Design review of a minibinder against a Mycobacterium yunnanensis DUF3060 protein

This site offers a binder few side chains to grip. It lies on a DUF3060 domain-containing protein from Mycobacterium yunnanensis and consists of short stretches of strand and glycine-rich loops. Much of the available surface is therefore backbone, interrupted by some aliphatic and polar side chains and an aspartate. A helical binder has to fit closely against it while compensating for any polar groups it shields from water.

Target sequence: MHVRSWRLLVAAMGATVLAGCSDSGAPTVTAGSSGVQVEIANTINYGSVGTTTEIDCADGKSLTVGGSNNTLQVKGRCTNVNVGGADNKLTFAEITDALNVVGLNNTVSYSAGQPRVEDTGAGNSIRRG

Starting binder, 74 residues: SDNEKLVKELEELIDDFKEGKLSFEETLEKMIEAAKKYNPKIAKNFEIMVKRIKENGVPEYKGLKIIYNFAANQ

Here is the predicted structure of the unmutated complex.
């Protein structure tokens, strides 16, 4: 079967060289967990559904979570955080200016910062700690 | 997609609900349709939020306003 010889040559050359290097620094998203971060004007927009991933606000980016059923570990210093959607579990290292929760059944915690906190949704749980 | 058109449509749907022209279920269905039409990237989130509003027994008008406020923050 001629198809086997073609594919074996490509796999042997490409797989060995790439397996050791390029993806070792890949983002925290696993193969079964798809998430898309879209950054515009120092604001990260996260609209994915059903993901588990890490987000990095770095030194003062803002974050808008418009998706649902996400479990997000958010590191760095977040300036303004807006949480919409439903059933998100969000853990922040630090929020400095504002935390606004508009959605449903979201759980939000942050370890540092003294943001203004507003909850205009329903069933949300917000805690410092 | 044009999120401004979505927000305006949601306002009209809420007004229709308040006037008794639409039932709660009809209003929710039309809100999902409006998201699919004007801002399809959030339509799946509308569906999930609608499901949670019904499951949690959120008061009807509050539930509609939660969906409206979500769209307005996009």
């Amino acid at each position: 079967m001629h198809v086997r010889s073609w594919r074996l040559l490509v796999a042997a050359m490409g797989a060995t060289v790439l397996a050791g290097c390029s993806d070792s620094g890949a983002p925290t998203v696993t193969a079964g967990s798809s998430g898309v971060q879209v950054e515009i004007a120092n604001t990260i927009n996260y609209g994915s559904v059903g993901t588990t991933t890490e987000i990095d606000c770095a030194d003062g980016k803002s974050l808008t979570v418009g998706g649902s059923n996400n479990t997000l570990q958010v590191k760095g210093r977040c300036t303004n955080v807006n949480v919409g959607g439903a059933d998100n579990k969000l853990t922040f290292a630090e929020i400095t200016d504002a935390l606004n929760v508009v959605g449903l059944n979201n759980t939000v915690s942050y370890s540092a910062g003294q943001p203004r906190v507003e909850d205009t949704g329903a069933g949300n749980s917000i805690r410092r700690g | 997609s044009d999120n401004e058109k979505l927000v305006k449509e949601l306002e009209e749907l809420i007004d229709d609900f308040k006037e008794g022209k639409l039932s709660f279920e009809e209003t929710l269905e039309k809100m999902i349709e409006a998201a699919k039409k004007y801002n399809p990237k959030i339509a799946k989130n509308f569906e999930i939020m609608v499901k949670r509003i019904k499951e949690n027994g959120v008061p009807e008008y509050k539930g509609l306003k939660i969906i409206y406020n979500f769209a307005a923050n996009q």

All structures and binding effects here are computed, not measured, and may be mistaken.

The starting binder meets the target with helices 3 and 4. Each mutant is built on, and compared with, the best design so far, called the reference. Mutations always refer to the binder.

R52M replaces a helix 3 arginine that forms a salt bridge with target D87 and lies against target L104. The mutant is predicted to bind far worse. No reliable bound arrangement emerges for it. Methionine keeps a long, flexible chain but has no charge, so the missing partner for D87 is a likely cause.

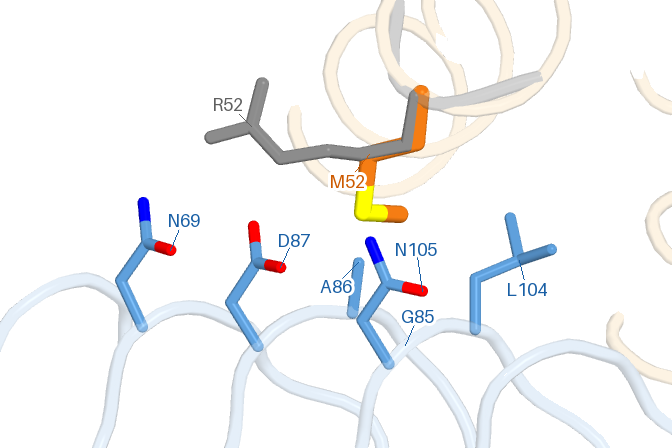
R52M laid onto the earlier design's pose, with the old side chain in gray, the new one in orange and target residues, including D87 and L104, in blue. Dashes in these pictures mark polar contacts in a single prediction; the discussion ignores those that don't recur across predictions.

F70I changes the helix 4 phenylalanine that covers target G66, G84 and G85. With this mutation, binding is expected to weaken. The mutant cannot be placed on the target with confidence. Glycines leave their backbone open to a flat ring, and a shorter, branched side chain probably covers it less well.

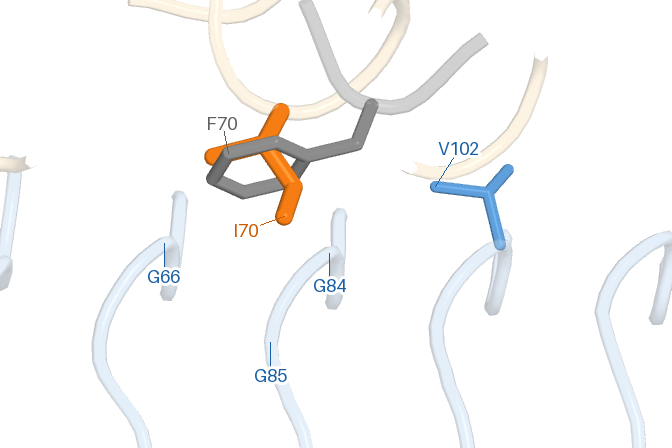
F70I beside target G66, G84 and G85.

R52H puts an imidazole in place of the arginine that pairs with target D87 and touches L104. This is expected to weaken the complex, and the binding geometry is uncertain. Histidine is shorter and mostly neutral at physiological pH, which would make it a poor partner for the aspartate.

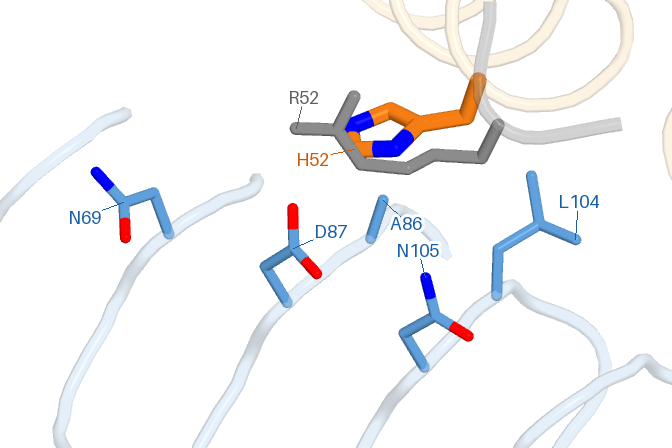
R52H near target D87 and L104.

R52Q exchanges the same salt-bridging arginine for an amide. The computed verdict is strongly detrimental, again without a dependable model of the complex. Glutamine can donate hydrogen bonds, so polarity alone seems insufficient without arginine's charge and reach.

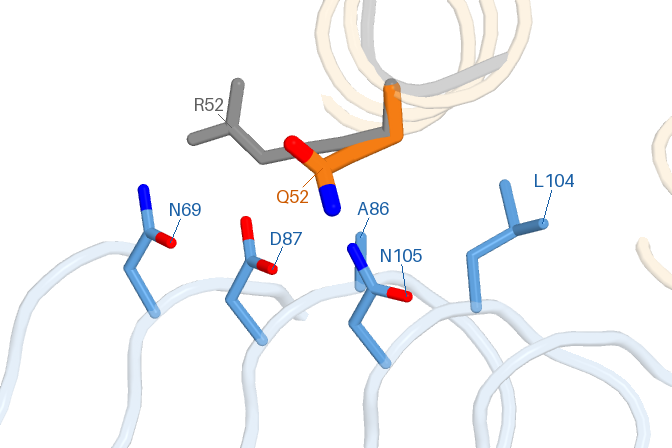
R52Q laid onto the earlier design's pose, near target D87, L104 and N105.

F70N swaps the ring over target G66, G84 and G85 for a small polar group. By prediction, this mutant should bind far less tightly than the reference. Its position on the target is unresolved. Asparagine could in principle bond to backbone, but it probably gives up too much of the ring's contact area.

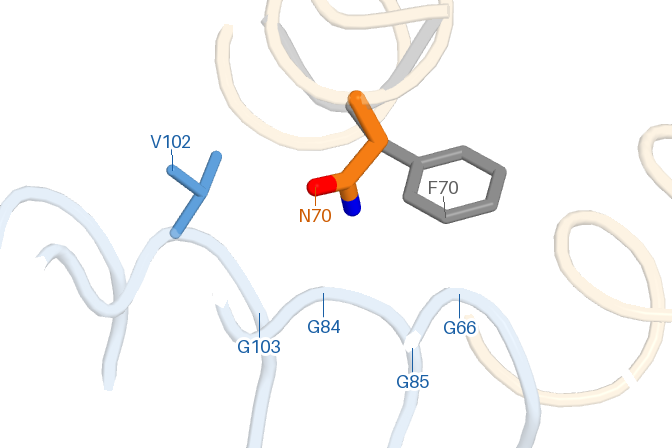
F70N laid onto the earlier design's pose, beside target G66, G84 and G85.

F70Y adds a hydroxyl to the ring that rests on those same glycines. The mutant is predicted to bind better and becomes the reference. Y70 keeps the contacts with target G66, G84 and G85 and gains a hydrogen bond to the G66 backbone. The likely advantage is that it satisfies a polar backbone group without sacrificing the flat aromatic face.

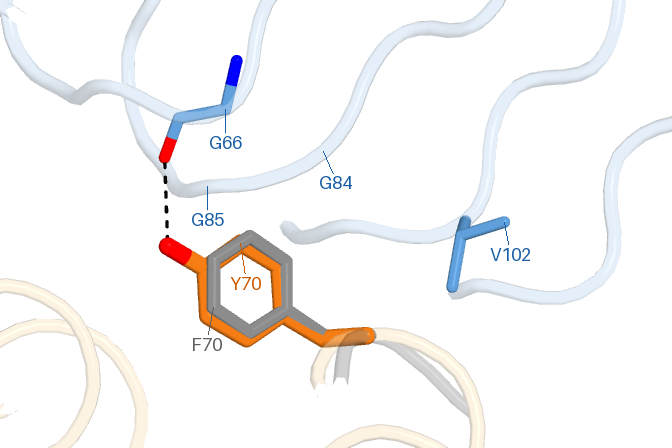
F70Y with target G66, G84, G85 and V102.

I66F enlarges a helix 4 residue that sits against target L104 and G121. Once it is introduced, predicted binding weakens sharply. The ring lies against target V102, G103 and L104, and the binder shifts. Binder N45, R52 and K62 pick up contacts with target V49, A86 and the T120 backbone, respectively, but binder M49 leaves G85 and L104, and binder I53 also leaves L104. The ring appears to pry helix 3 out of its hydrophobic contacts.

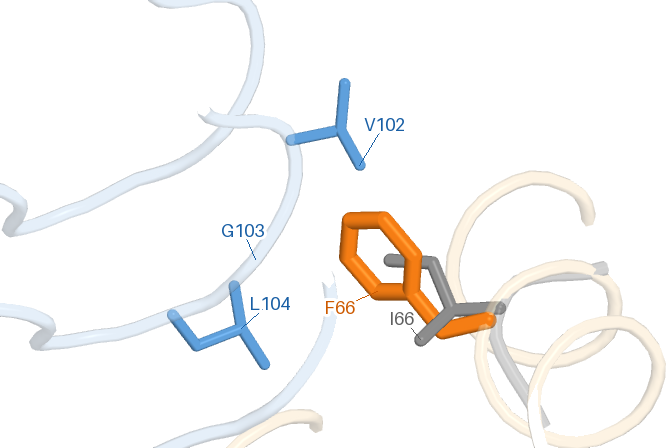
I66F with target V102, G103 and L104, the old binder laid onto the new pose.

I66W puts a still larger ring in place of the isoleucine touching target L104 and G121. It is expected to weaken the complex. W66 spreads across target G84, G85, A86, G103 and L104 and hydrogen-bonds to the G84 backbone. The binder shifts again, and although binder N45, V58 and K62 gain contacts, M49 and I53 lose the same ones as with phenylalanine. Tryptophan's own bond may explain the milder penalty, but both rings seem to cost their neighbors more than they contribute.

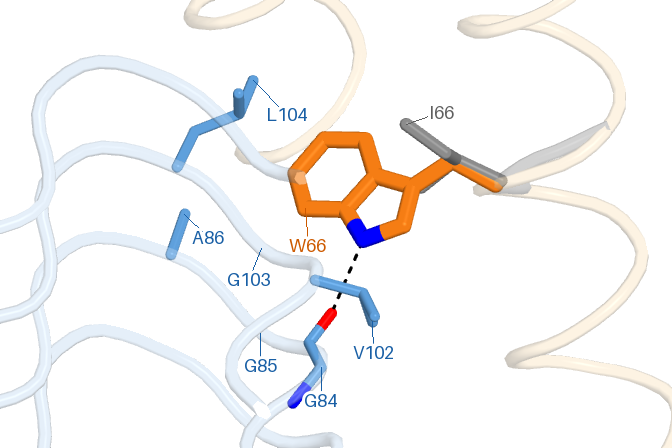
I66W with target G84, G85, A86 and L104, the old binder laid onto the new pose.

N56H alters the helix 3 asparagine that hydrogen-bonds to target N105. The modelled effect is detrimental. H56 only grazes N105, and a new contact between binder N69 and target V102 does not make up the difference. The rigid ring apparently gives up the bond without supplying useful packing in its place.

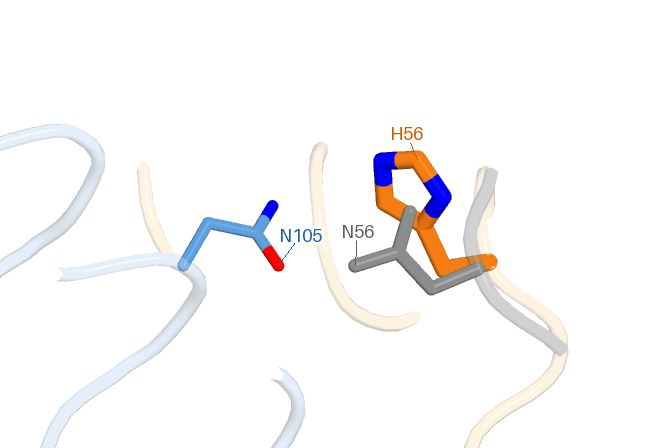
N56H beside target N105.

I48L moves the branch point of a helix 3 side chain that rests on target S68. The mutant should bind less tightly than the reference, according to the prediction. L48 hardly reaches S68, and binder Y70 loses its contact with target G85. The isomers are equally hydrophobic, so shape is the likely issue, with a small misfit spreading to helix 4.

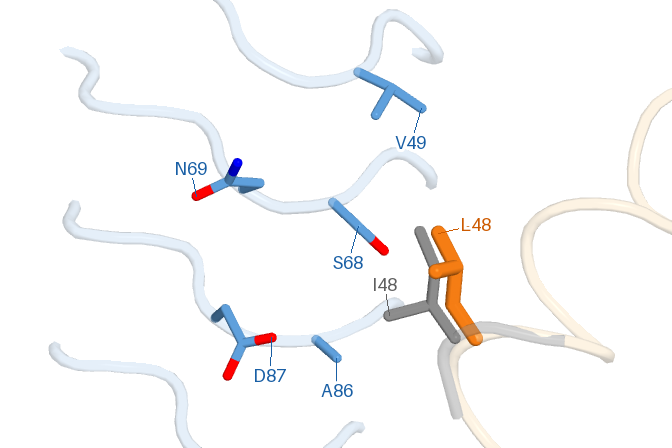
I48L among target V49, S68 and D87.

Y70P removes the tyrosine that covers target G66, G84 and G85 and bonds to the G66 backbone. Predicted binding is far worse, and no trustworthy docked structure results. Proline offers neither the aromatic face nor the hydroxyl, and it may also distort helix 4.

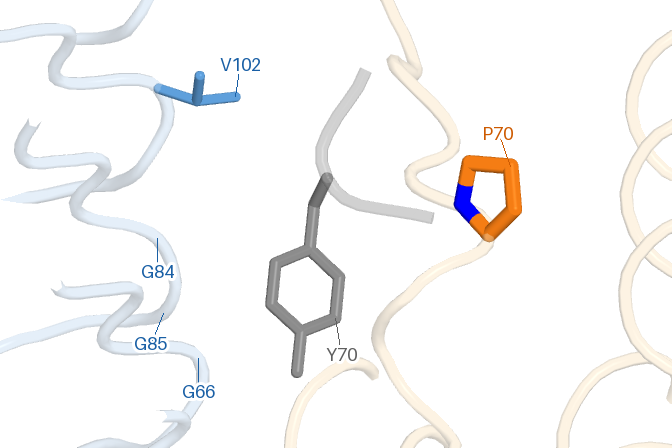
Y70P laid onto the earlier design's pose, near target G66, G84 and G85.

I66V trims a carbon from the side chain against target L104 and G121. With valine there, binding is expected to weaken. V66 still touches both residues, but binder R52 loses contact with L104. Together with the aromatic mutants, this suggests a closely sized space that isoleucine fills and valine leaves slightly loose.

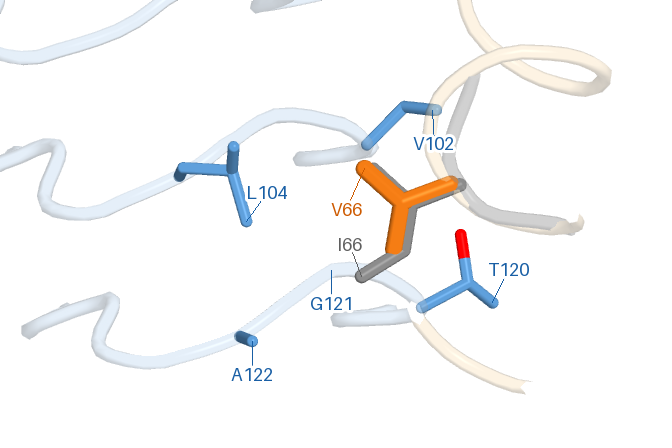
I66V beside target L104, G121 and A122.

R52G deletes the side chain that pairs with target D87 and leans on L104. This is expected to weaken the complex greatly. G52 makes only marginal contact with L104, the salt bridge is gone, and binder N56 no longer bonds to target N105. Glycine may loosen the helix as well, but the loss of a dependable positive charge is common to all the replacements at this position.

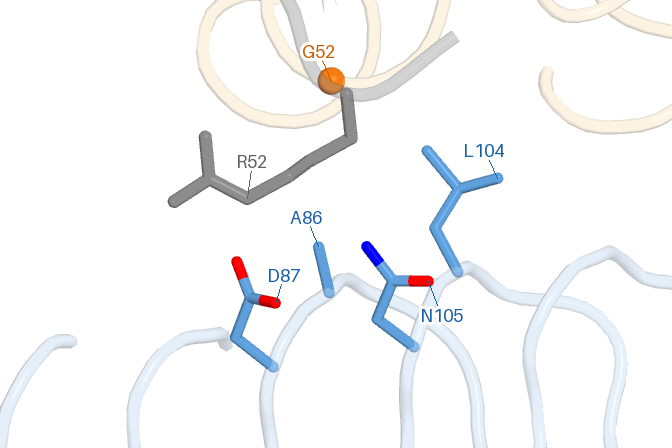
R52G near target D87, L104 and N105.

N56M replaces the asparagine bonded to target N105 with a flexible, nonpolar chain. The computed verdict is beneficial, and the mutant becomes the reference. M56 nestles against target L104, N105 and A122. The hydrogen bond is thus dispensable in the model, probably because methionine, unlike histidine, repays its loss by extending the hydrophobic patch around L104.

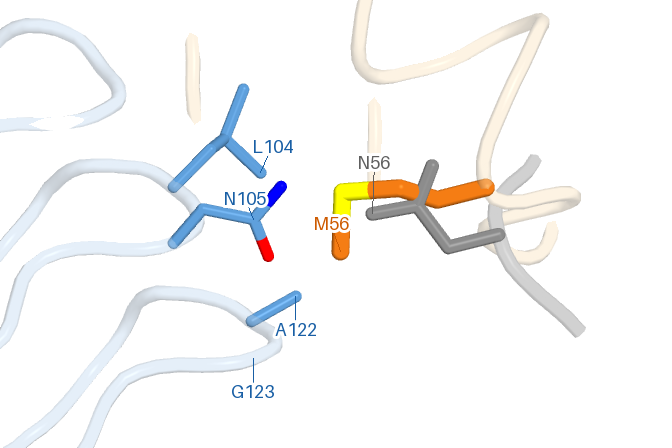
N56M with target L104, N105 and A122.

N73Q lengthens a helix 4 residue that only brushes target T64, N82 and V102. The mutant is predicted to bind more tightly than the reference and takes its place. Q73 makes firm contact with N82 and V102. The extra methylene seems to give the same amide enough reach to settle onto the target's strand surface.

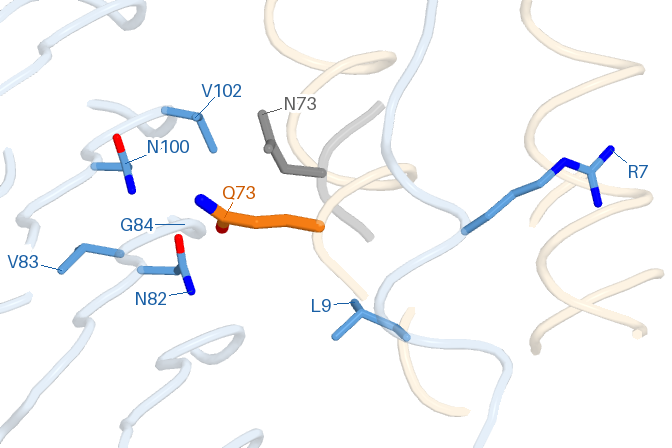
N73Q with target N82, G84, N100 and V102.

E11K+K62L+Y68F+Q73N changes helices 1 and 4. In the reference, binder E11 has no lasting target contact, K62 bonds to the backbone of target G121, Y68 grazes target M1, and Q73 lies against target N82 and V102. The mutant is predicted to bind far worse. The binder shifts, K11, L62 and F68 make no steady contact, and N73 returns to brushing the surface. The reversal of N73Q probably contributes, given the earlier comparison. Losing the K62 bond may do so too, but its share cannot be separated from the others.

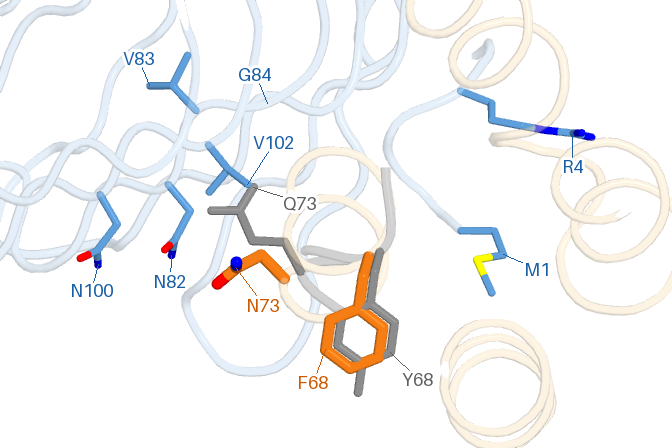
Q73N and Y68F, with target M1, N82, N100 and V102.

K41G removes a helix 3 side chain that has no persistent contact with the target. With this mutation, binding is expected to stay about the same, and the reference is kept. G41 makes no steady contact either, which fits a position outside the interface.

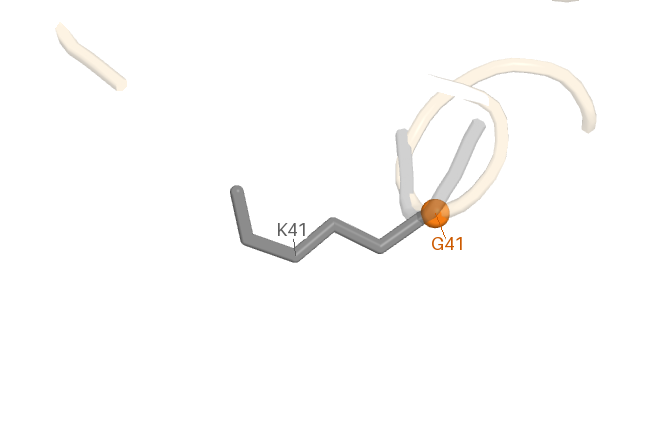
K41G, with no target residue close enough to be drawn.

S1A+K44R+A72S+Q74Y acts on the periphery. Binder S1 and A72 have no steady target contact, while K44 just reaches target V49 and Q74 just reaches target G66. The combination is expected to weaken the complex greatly. R44 sits more firmly against V49, Y74 still only skims G66, and A1 and S72 remain unengaged. These contacts do not explain the loss, and no single mutation can be blamed.

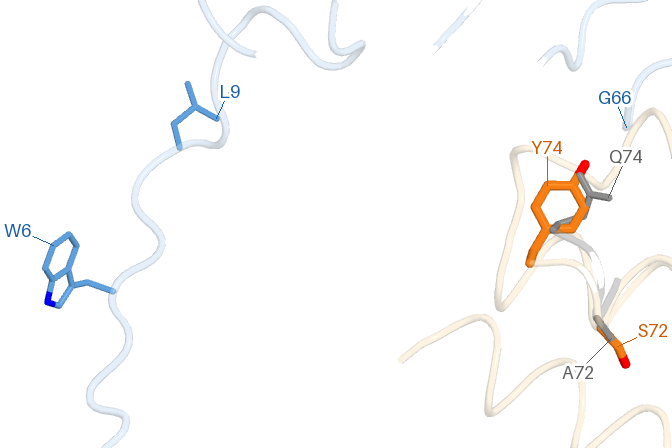
Q74Y and A72S, with target W6, L9 and G66.

N39M+I42K+L64V+A72K changes a loop residue and positions in helices 3 and 4, none in steady contact with the target. The computed verdict is beneficial, and the mutant becomes the reference. The new side chains stay out of the interface too, but contacts change elsewhere. Binder M49 and R52 reach target A86, and Q73 gains a hydrogen bond to the backbone of target G84. Binder N45 gives up its contact with target G67 and its bonds to the G66 and S68 backbone. The mutations may act indirectly by adjusting how the helices sit, and none can be credited alone.

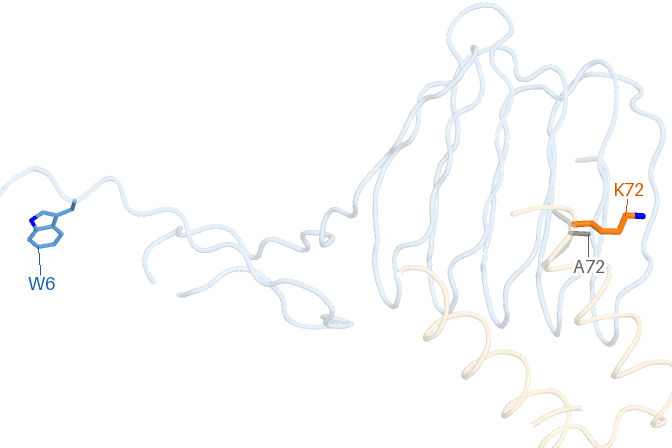
A72K with target W6.

This mutant is the best design overall, carrying F70Y, N56M, N73Q and N39M+I42K+L64V+A72K. It is predicted to bind far better than the starting binder, and its interface is modelled with confidence.

Final binder: SDNEKLVKELEELIDDFKEGKLSFEETLEKMIEAAKKYMPKKAKNFEIMVKRIKEMGVPEYKGVKIIYNYAKQQ

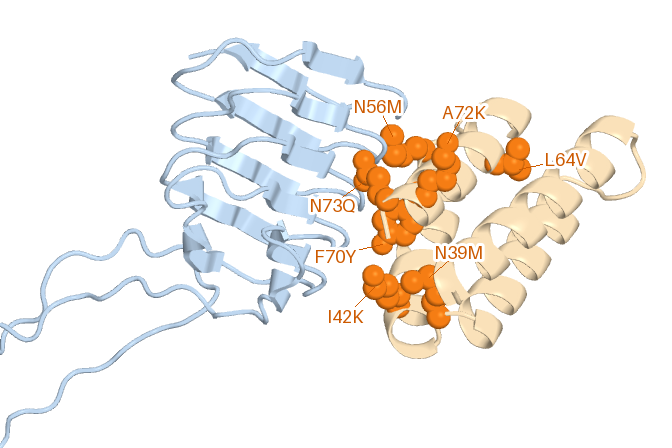
The whole final complex, with the target in pale blue, the binder in pale orange and the side chains that differ from the start as orange spheres.

For this target, the predictions favor a positive charge opposite D87, a flat ring over the glycines and closely fitted nonpolar side chains around L104. In the binder, that means arginine at 52 for the salt bridge and tyrosine at 70 to cover target G66 and G84 while bonding to the G66 backbone. Isoleucine at 66 and methionine at 56 surround target L104 together with binder M49 and I53, though those last two are never varied.

Toward the edges, the predictions favor glutamine at binder position 73, which lies against target N82 and V102 and, in the final design, bonds to the backbone of G84 and N100. They also prefer isoleucine to leucine at 48, which ends up against target V49. Binder K62 bonds to the target G121 backbone and N45 ends up bonded to the G47 backbone, but neither is tested alone. The changes to avoid, on these predictions, are neutral residues at binder position 52, nonaromatic ones at 70, histidine at 56, and anything at 66 that underfills the space or is bulky enough to push its neighbors off L104.